The target is catalase from Nitrospinaceae.

Target sequence: MELSEEEHRILAELRARDAEVRAHEQAHLAAAGPYANGAPTYEYQTGPDGKQYAVGGEVSIDTSPVPGDPQATARKAQAIKRAALAPRDPSAQDRKVAGQAAQLEAQARQEVQAEKAEEKKEAAESQNNSSPAEAGDASTSNSDSPSESGQDAPFAKRVTDSFKPASIASGNLLDIIS

Starting antibody Fv, with the heavy chain (HC) and light chain (LC) each numbered sequentially: VH: QVQLKESGPGLVAPSQSLSITCTVSGFSLTSYNVNWVRQPPGKGLEWLGMIPIDLPPVYNSALKSRLSISKDNSKSQVFLKMNSLHTDDTARYYCARARMDILEYWGQGTTLTVSS VL: DIQMTQSPASLSASVGETVTITCRASGNIGIFLAWYQQKQGKSPQLLVYYASILKDGVPSRFSGSGSGTQYSLKINSLQPEDFGSYYCQHTIRNKTTFGGGTKLEIK

Computed backbone of the complex, before any changes:
């Protein structure tokens, strides 16, 4: 089909947008690494040549906490934040995902600090308990198991509504074609 | 000459299903998208959906659960099926050939009345 | 999904007048807007595509303009054959929505 000069201009704009969208989603995908839930998905526009051009897209990201491991959760959250902001011009949705990841990172780092504080407290109590009181009466010891050790409710288990898989998308759909 | 002609049942009871056939001539369904549009009496145009050359159909989001569009390229026919009809589905139904998603050639339409 | 708000819903004008019909999209549709004319009892006919390109055979007294979310169809020097209904349509992302229509009546 023979295209008019105006239709050629429109086609050039669609090709430029297609390249921009694909680069944007590839930046998300590359930065998300193991946390991407598959290949990018695209929205298409039919051009004057009858071909399909990507004009929007997204990458789905696994934002769930790492079970039982707040340090790993913090590292994952930091990686997700970087992935959301990887493109040159992050969308509003990209920035929202980055904010959610920053909140998860902060919560995970708080949990790491709480675990370190509890370990310090236990070590200090162990030092205090090793201070000798009068040893002569300690021949009889009934040790009760005061609580089950080995906390079974780590940060990831207590966050029952972990982040759902999030989508990172090109935010400026068709802004270039005006 | 590019032509599209809709044919359907005319009158259907509520809760039943609609099936309308668009028979095309003067072009190939392997080269052009076809769209479905309806117009209730005295009201405006409502896009229903379209079937691309070689991709799955796309539907109006509000009607998607009730719509099915398919085609038979060898018979030059496009089919619209709509389930669970209401009286509000009374309208003139058009098929149209698209270029760049622009509806350049329209059929004359066929009227569907949904009534008990 | 993107909704189209078309105004006015009806318009009375005399032969020789200039009228403008507008469409507003609920989100950016760029240039992917078309205008149709429908005369009483007939199928719609394409007038304008890509917001501003006249279909072959459409008189130059018709003009389309706009981008982003605001679009207009202008008809200069109305003729008797111009009376009827007018619809805008977005064509973005292989989906489409029509505006509510404008009935242009002779005064």
């Amino acid at each position: 089909m023979e295209l008019s000069e105006e239709e050629h201009r429109i086609l050039a704009e669609l090709r430029a947008r297609d390249a921009e969208v694909r680069a944007h989603e590839q930046a998300h995908l590359a930065a998300a690494g193991p946390y991407a839930n598959g290949a990018p998905t695209y929205e298409y526009q039919t051009g004057p040549d009858g071909k399909q051009y990507a004009v929007g897209g997204e990458v789905s990201i696994d934002t769930s906490p790492v079970p039982g491991d707040p340090q790993a959760t913090a590292r994952k959250a930091q990686a997700i934040k970087r992935a959301a902001l990887a493109p040159r011009d992050p969308s509003a949705q990209d920035r929202k995902v980055a904010g959610q990841a920053a909140q998860l990172e902060a919560q995970a780092r708080q949990e790491v600090q709480a675990e370190k504080a509890e370990e310090k407290k236990e070590a200090a109590e162990s030092q205090n308990n090793s201070s000798p009181a009068e040893a002569g009466d300690a021949s009889t010891s009934n040790s009760d198991s005061p609580s089950e050790s080995g906390q079974d409710a780590p940060f990831a288990k207590r966050v029952t509504d972990s982040f759902k898989p999030a989508s990172i998308a090109s935010g400026n759909l068709l802004d270039i074609i005006s | 000459q590019v032509q599209l002609k809709e044919s359907g049942p005319g009158l259907v009871a509520p809760s039943q299903s609609l099936s309308i056939t668009c028979t095309v001539s003067g072009f190939s369904l392997t080269s052009y998208n076809v769209n479905w549009v309806r117009q209730p009496p005295g009201k405006g145009l409502e896009w229903l959906g379209m079937i691309p050359i070689d991709l799955p159909p796309v539907y109006n989001s509000a009607l998607k659960s009730r719509l099915s569009i398919s085609k038979d390229n060898s018979k030059s026919q496009v089919f619209l099926k709509m389930n669970s009809l209401h009286t509000d589905d009374t309208a003139r139904y058009y098929c149209a050939r698209a270029r760049m998603d622009i509806l350049e050639y329209w059929g004359q339409g066929t009227t569907l009345t949904v009534s008990s | 999904d993107i909704q189209m708000t078309q105004s006015p819903a009806s318009l009375s004008a005399s032969v020789g007048e200039t009228v403008t019909i507008t469409c507003r999209a609920s989100g950016n549709i760029g240039i992917f807007l078309a205008w149709y004319q429908q005369k009483q009892g007939k199928s719609p006919q394409l007038l304008v595509y890509y917001a501003s390109i006249l279909k072959d055979g459409v008189p130059s007294r018709f003009s389309g303009s706009g981008s982003g979310t605001q679009y207009s169809l202008k008809i200069n020097s109305l003729q008797p054959e111009d009376f009827g209904s007018y619809y805008c349509q977005h064509t973005i992302r292989n989906k489409t929505t029509f505006g509510g229509g404008t009935k242009l009546e002779i005064k």

All structures and effects here come from comparing computer-predicted interfaces, not from measurement.

Problem: With the starting design as the template, what happens on changing HC arginine 99 to lysine and LC isoleucine 92 to leucine?

Solution: Affinity is expected to stay about the same, so the template stands. These substitutions preserve a positive charge in CDR-H3 and a hydrophobic side chain in CDR-L3. Neither design has a reliable predicted placement on the target.

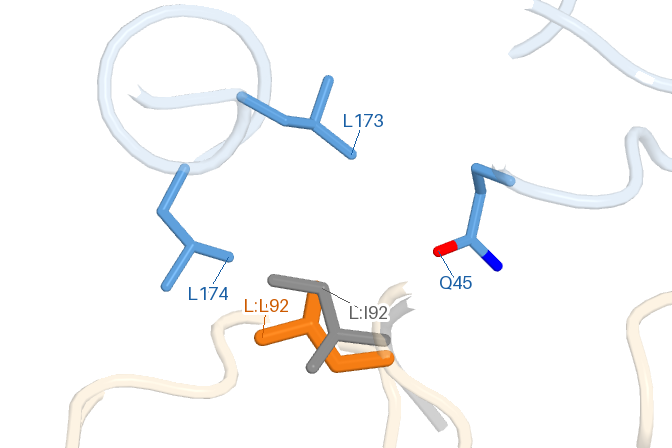
LC isoleucine 92 to leucine, with the old side chain gray, the new one orange, and target Gln45, Leu173 and Leu174 blue. Each close-up shows one of several predicted models, with close polar atoms joined by dashes; the discussion ignores those that don't recur across predictions.

Problem: What about HC methionine 100 to leucine with LC isoleucine 53 to tyrosine?

Solution: The pair is expected to reduce affinity and is dropped. CDR-H3 gains a branched side chain and CDR-L2 an aromatic ring, but there are no trustworthy contacts to explain the decline.

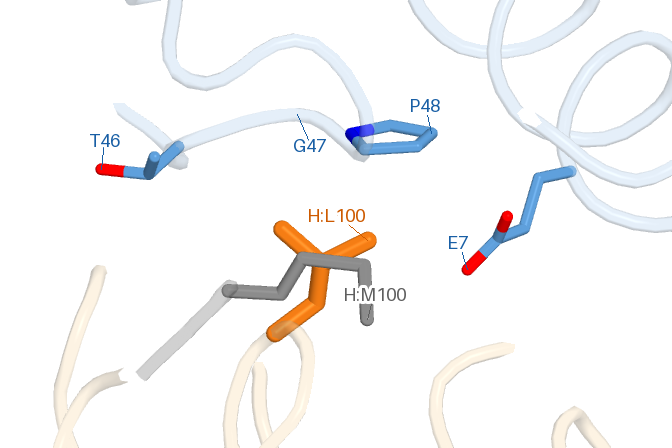
HC methionine 100 to leucine, with target Glu7, Thr46, Gly47 and Pro48.

Problem: Suppose we change HC leucine 55 to proline and LC asparagine 94 to phenylalanine. What follows?

Solution: Reduced affinity is expected, and the template stays. Proline restricts the CDR-H2 backbone, while phenylalanine replaces a polar amide in CDR-L3. With the placement uncertain, neither can be blamed.

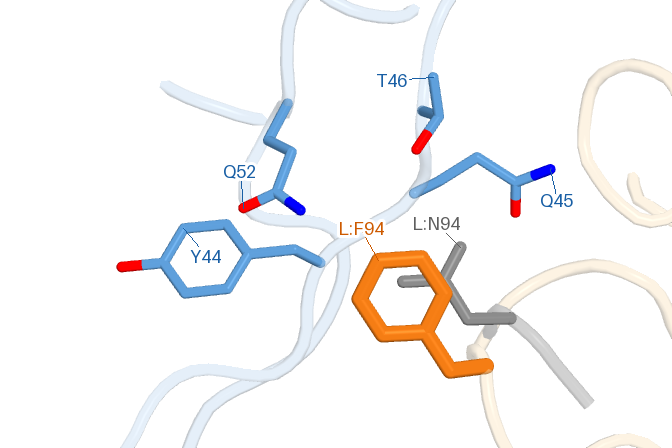
LC asparagine 94 to phenylalanine, with target Tyr44, Thr46 and Gln52.

Problem: Within CDR-L3, what comes of LC arginine 93 to glycine and LC asparagine 94 to threonine?

Solution: Expected affinity hardly moves, and neither substitution is kept. Removing the long, charged side chain while keeping its neighbor polar leaves the binding arrangement unresolved.

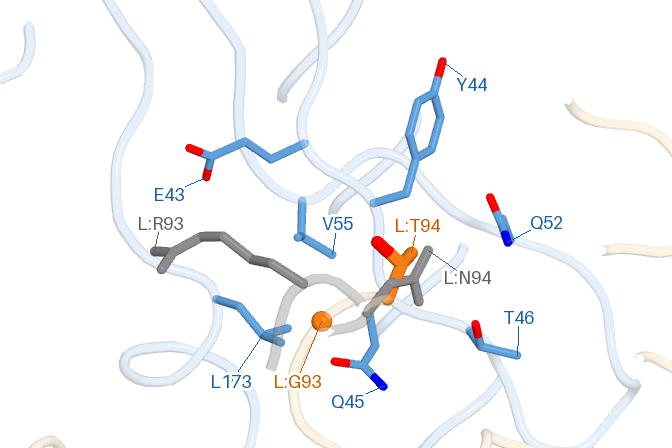
LC arginine 93 to glycine and LC asparagine 94 to threonine, with target Glu43, Tyr44, Gln52 and Val55.

Problem: How does LC glycine 30 to leucine fare alongside LC arginine 93 to threonine?

Solution: This variant is expected to reduce affinity, so it is set aside. It adds bulk to CDR-L1 and removes charge from CDR-L3, but the modelled complex is too doubtful to supply a reason.

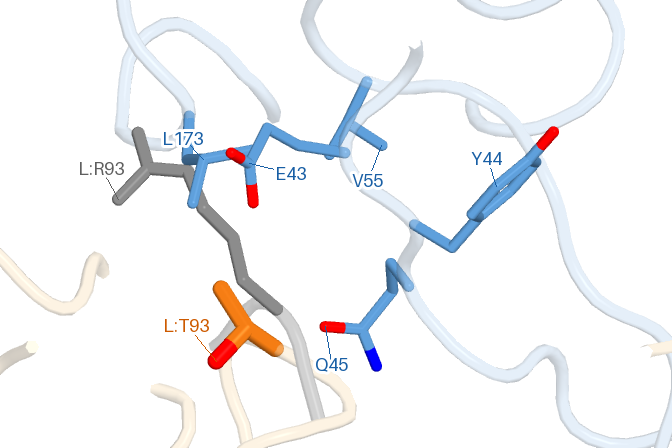
LC arginine 93 to threonine, with target Glu43, Tyr44 and Val55.

Problem: What if we change HC arginine 99 to alanine and LC isoleucine 92 to threonine?

Solution: We expect reduced affinity and retain the template. The lost charge in CDR-H3 or the lost hydrophobic surface in CDR-L3 could matter, though no dependable contacts support either idea.

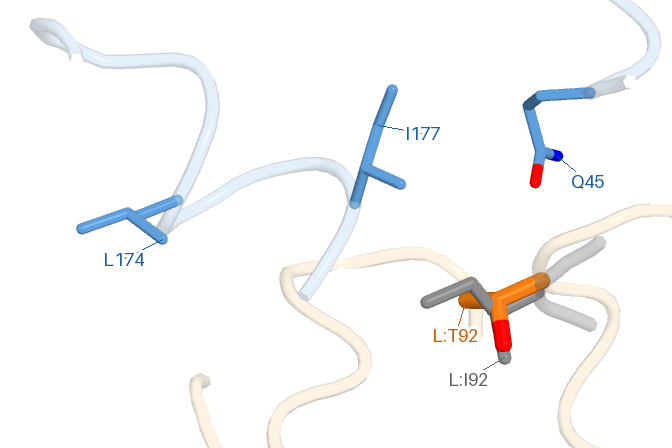
LC isoleucine 92 to threonine, with target Gln45, Leu174 and Ile177.

Problem: What do HC aspartate 101 to serine and LC threonine 91 to leucine do together?

Solution: They are expected to leave affinity essentially unchanged and are not adopted. CDR-H3 loses an acid and CDR-L3 becomes greasier, yet the antibody still finds no convincing position.

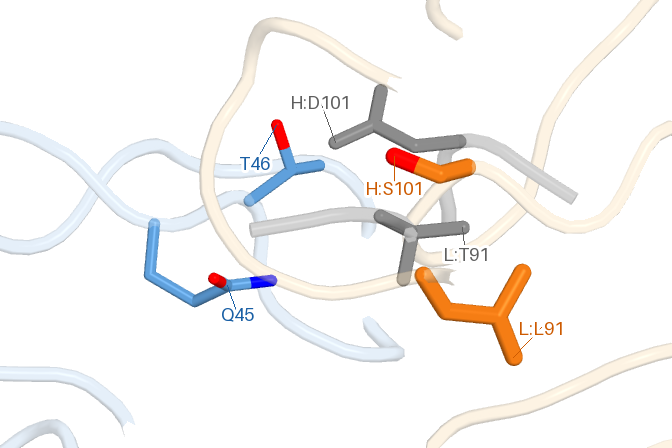
LC threonine 91 to leucine and HC aspartate 101 to serine, with target Gln45 and Thr46.

Problem: What follows from LC isoleucine 92 to leucine with LC arginine 93 to tyrosine?

Solution: The pair is expected to enhance affinity greatly, and this variant becomes the template. A credible complex emerges, with LC Leu92 against target Ser162 and Phe163. LC Tyr93 touches target Glu43, Val55, Phe163 and Lys164. Its backbone hydrogen-bonds to target Gln45, and its side chain to the backbone of target Lys164.

A broad ring tipped with a hydroxyl plausibly suits this partly hydrophobic, partly polar surface, bridging the target's strands and a loop. LC Leu92 brought no evident gain in its earlier pairing, which points toward the tyrosine, but the two may be needed together.

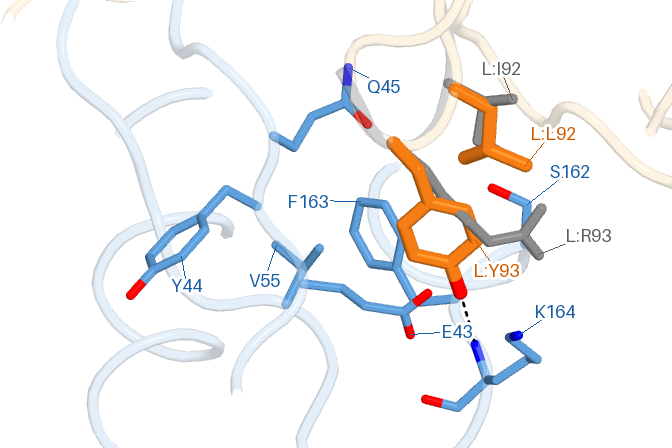
LC arginine 93 to tyrosine and LC isoleucine 92 to leucine in overlaid designs, with target Glu43, Gln45, Val55, Phe163 and Lys164.

Problem: How does this template respond to HC aspartate 101 to leucine and LC leucine 92 to tyrosine?

Solution: Sharply reduced affinity is expected, and both substitutions are discarded. The placement becomes uncertain again. Leucine cannot reproduce the side-chain hydrogen bond from HC Asp101 to target Thr46, and tyrosine may crowd the spot where LC Leu92 meets target Ser162 and Phe163. Either could be responsible.

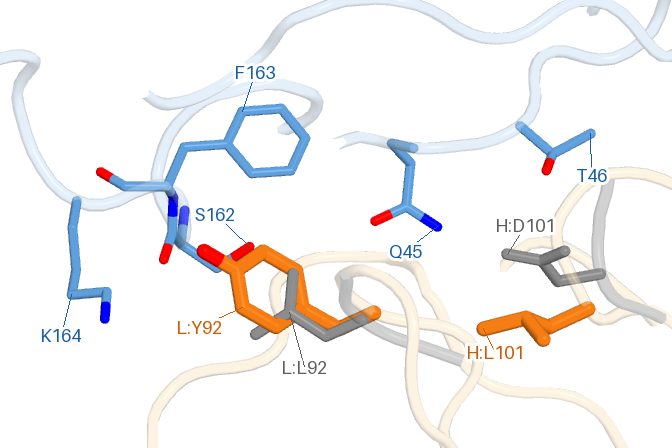
LC leucine 92 to tyrosine and HC aspartate 101 to leucine in overlaid designs, with target Thr46, Ser162 and Phe163.

Problem: What about LC isoleucine 31 to methionine with LC tyrosine 93 to serine?

Solution: These are expected to reduce affinity greatly, so the template stands. The antibody shifts. In CDR-L1, LC Met31 still touches target Ile10 but trades target Phe155 and Val159 for Leu14 and Ile177. LC Ser93 hydrogen-bonds to the backbone of target Tyr44 in place of the tyrosine's broad contacts.

Elsewhere, HC Asn33 loses its hydrogen bond to target Thr46, and HC Leu55 leaves target Tyr44 and Gln52. New contacts, including LC Phe32 against target Leu14 and Val55, apparently do not compensate.

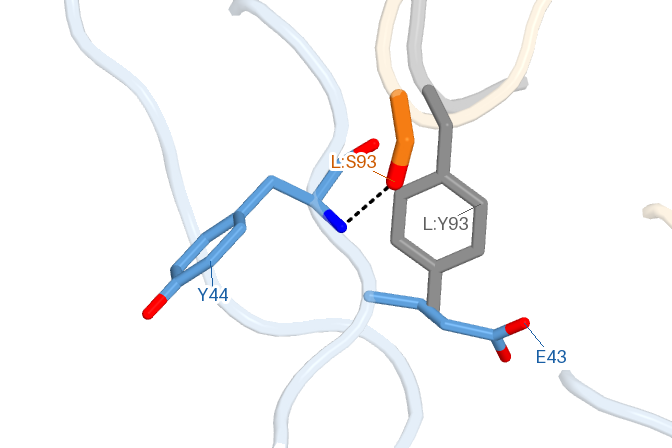
LC tyrosine 93 to serine in overlaid designs, with target Glu43 and Tyr44.

Problem: What happens when HC arginine 99 to lysine accompanies LC tyrosine 50 to isoleucine?

Solution: Enhanced affinity is expected, and both substitutions enter the template. HC Lys99 preserves the salt bridge to target Glu7 and rests against target Pro48, whose backbone the arginine hydrogen-bonded. In CDR-L2, LC Ile50 touches target Ile10 as the tyrosine did.

HC Ile53 now reaches target Gly50 and HC Met100 reaches target Ile10, while LC Ile31 loses target Phe155 and LC Phe32 loses target Val159. Smaller side chains may let the heavy chain settle closer, but neither substitution can be credited alone.

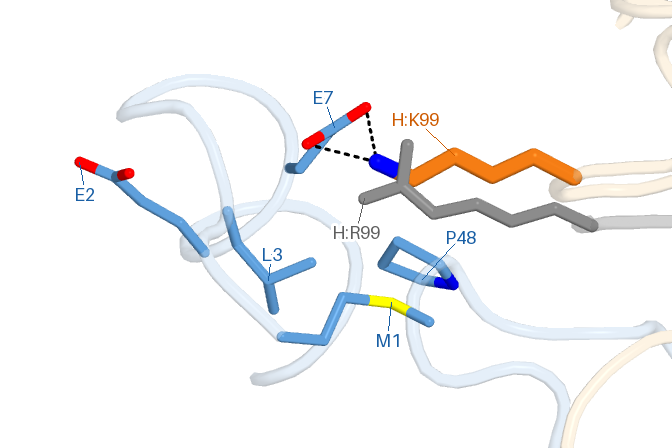
HC arginine 99 to lysine, with target Leu3, Glu7 and Pro48.

Problem: What is the effect of HC proline 52 to serine plus HC lysine 99 to serine?

Solution: The combination is expected to reduce affinity steeply and is rejected. No reliable complex remains. In the template, HC Pro52 in CDR-H2 lies against target Gln52, and HC Lys99 pairs with target Glu7. Serine offers neither proline's rigidity nor lysine's reach and charge, so both losses may contribute.

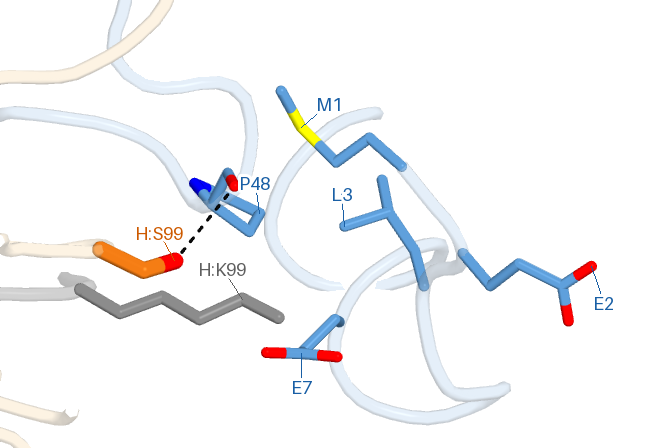
HC lysine 99 to serine, with target Leu3, Glu7 and Pro48.

Problem: Where do HC leucine 55 to glycine and LC phenylalanine 32 to tryptophan lead?

Solution: Together they are expected to enhance affinity, and the variant becomes the template. In CDR-L1, LC Trp32 keeps the phenylalanine's contacts with target Gln45 and Phe163, adds target Leu14, and hydrogen-bonds to the backbone of target Val159. HC Gly55 makes no consistent contact, whereas the leucine touched target Tyr44 and Gln52.

Tryptophan's larger ring and its NH donor offer a likely explanation, although added flexibility from glycine could also help.

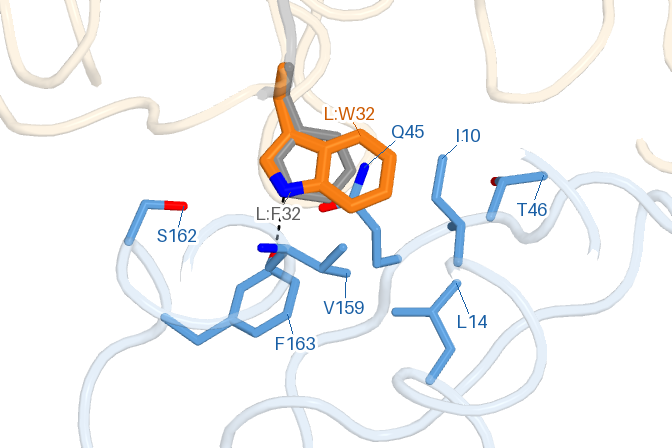
LC phenylalanine 32 to tryptophan, with target Leu14, Gln45, Val159 and Phe163.

Problem: What results from HC lysine 99 to asparagine and LC isoleucine 31 to histidine?

Solution: A large reduction in affinity is expected, so the template is kept. HC Asn99 hydrogen-bonds to target Glu7 but gives up the salt bridge and the contact with target Pro48. LC His31 leaves target Ile10, Arg158 and Val159, instead hydrogen-bonding to target Asp175 and touching Ile177.

The antibody shifts, bringing LC Trp32 and LC Ile50 toward that same stretch. HC Asp101 loses target Thr46, and LC Asn28 loses target Asp161 and Ser162. The charge, the aliphatic side chain or both probably help hold the template's arrangement.

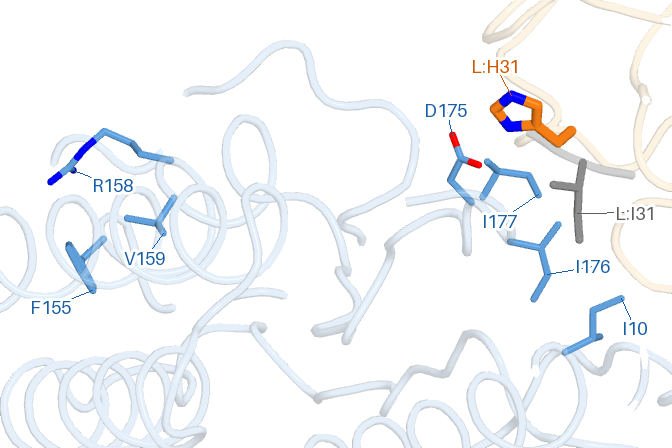
LC isoleucine 31 to histidine, with target Ile10, Val159, Asp175 and Ile177.

The best design overall carries HC Gly55 and Lys99 with LC Trp32, Ile50, Leu92 and Tyr93. Together these are expected to enhance affinity greatly over the start, and the interface is predicted with moderate confidence.

Final sequence: VH: QVQLKESGPGLVAPSQSLSITCTVSGFSLTSYNVNWVRQPPGKGLEWLGMIPIDGPPVYNSALKSRLSISKDNSKSQVFLKMNSLHTDDTARYYCARAKMDILEYWGQGTTLTVSS VL: DIQMTQSPASLSASVGETVTITCRASGNIGIWLAWYQQKQGKSPQLLVYIASILKDGVPSRFSGSGSGTQYSLKINSLQPEDFGSYYCQHTLYNKTTFGGGTKLEIK

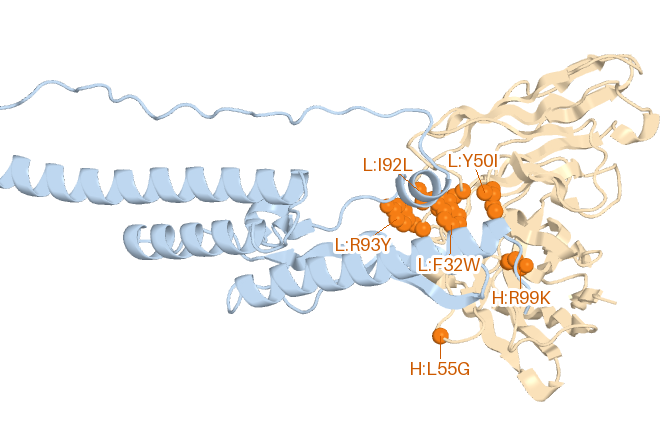
The whole final complex, with the target pale blue, the antibody pale orange and the substituted side chains as orange spheres.

The predictions favor a binder that surrounds target Phe163 with aromatic and aliphatic side chains: LC Trp32, Leu92 and Tyr93, with both aromatics also hydrogen-bonding to target backbone. Around target Ile10, they favor hydrophobic residues at LC 31, LC 50 and HC 100. Polar anchors complete the modelled interface: a long, positive side chain at HC 99 for target Glu7, and hydrogen-bonding groups at HC 101 and LC 94 for target Thr46. A side chain at HC 55 appears dispensable.

The predictions disfavor variants that remove the charge at HC 99 or HC 101, replace HC Pro52 or LC Ile31, enlarge LC Leu92 or shrink LC Tyr93. Because the substitutions come in pairs, each of these cautions is an inference about its position.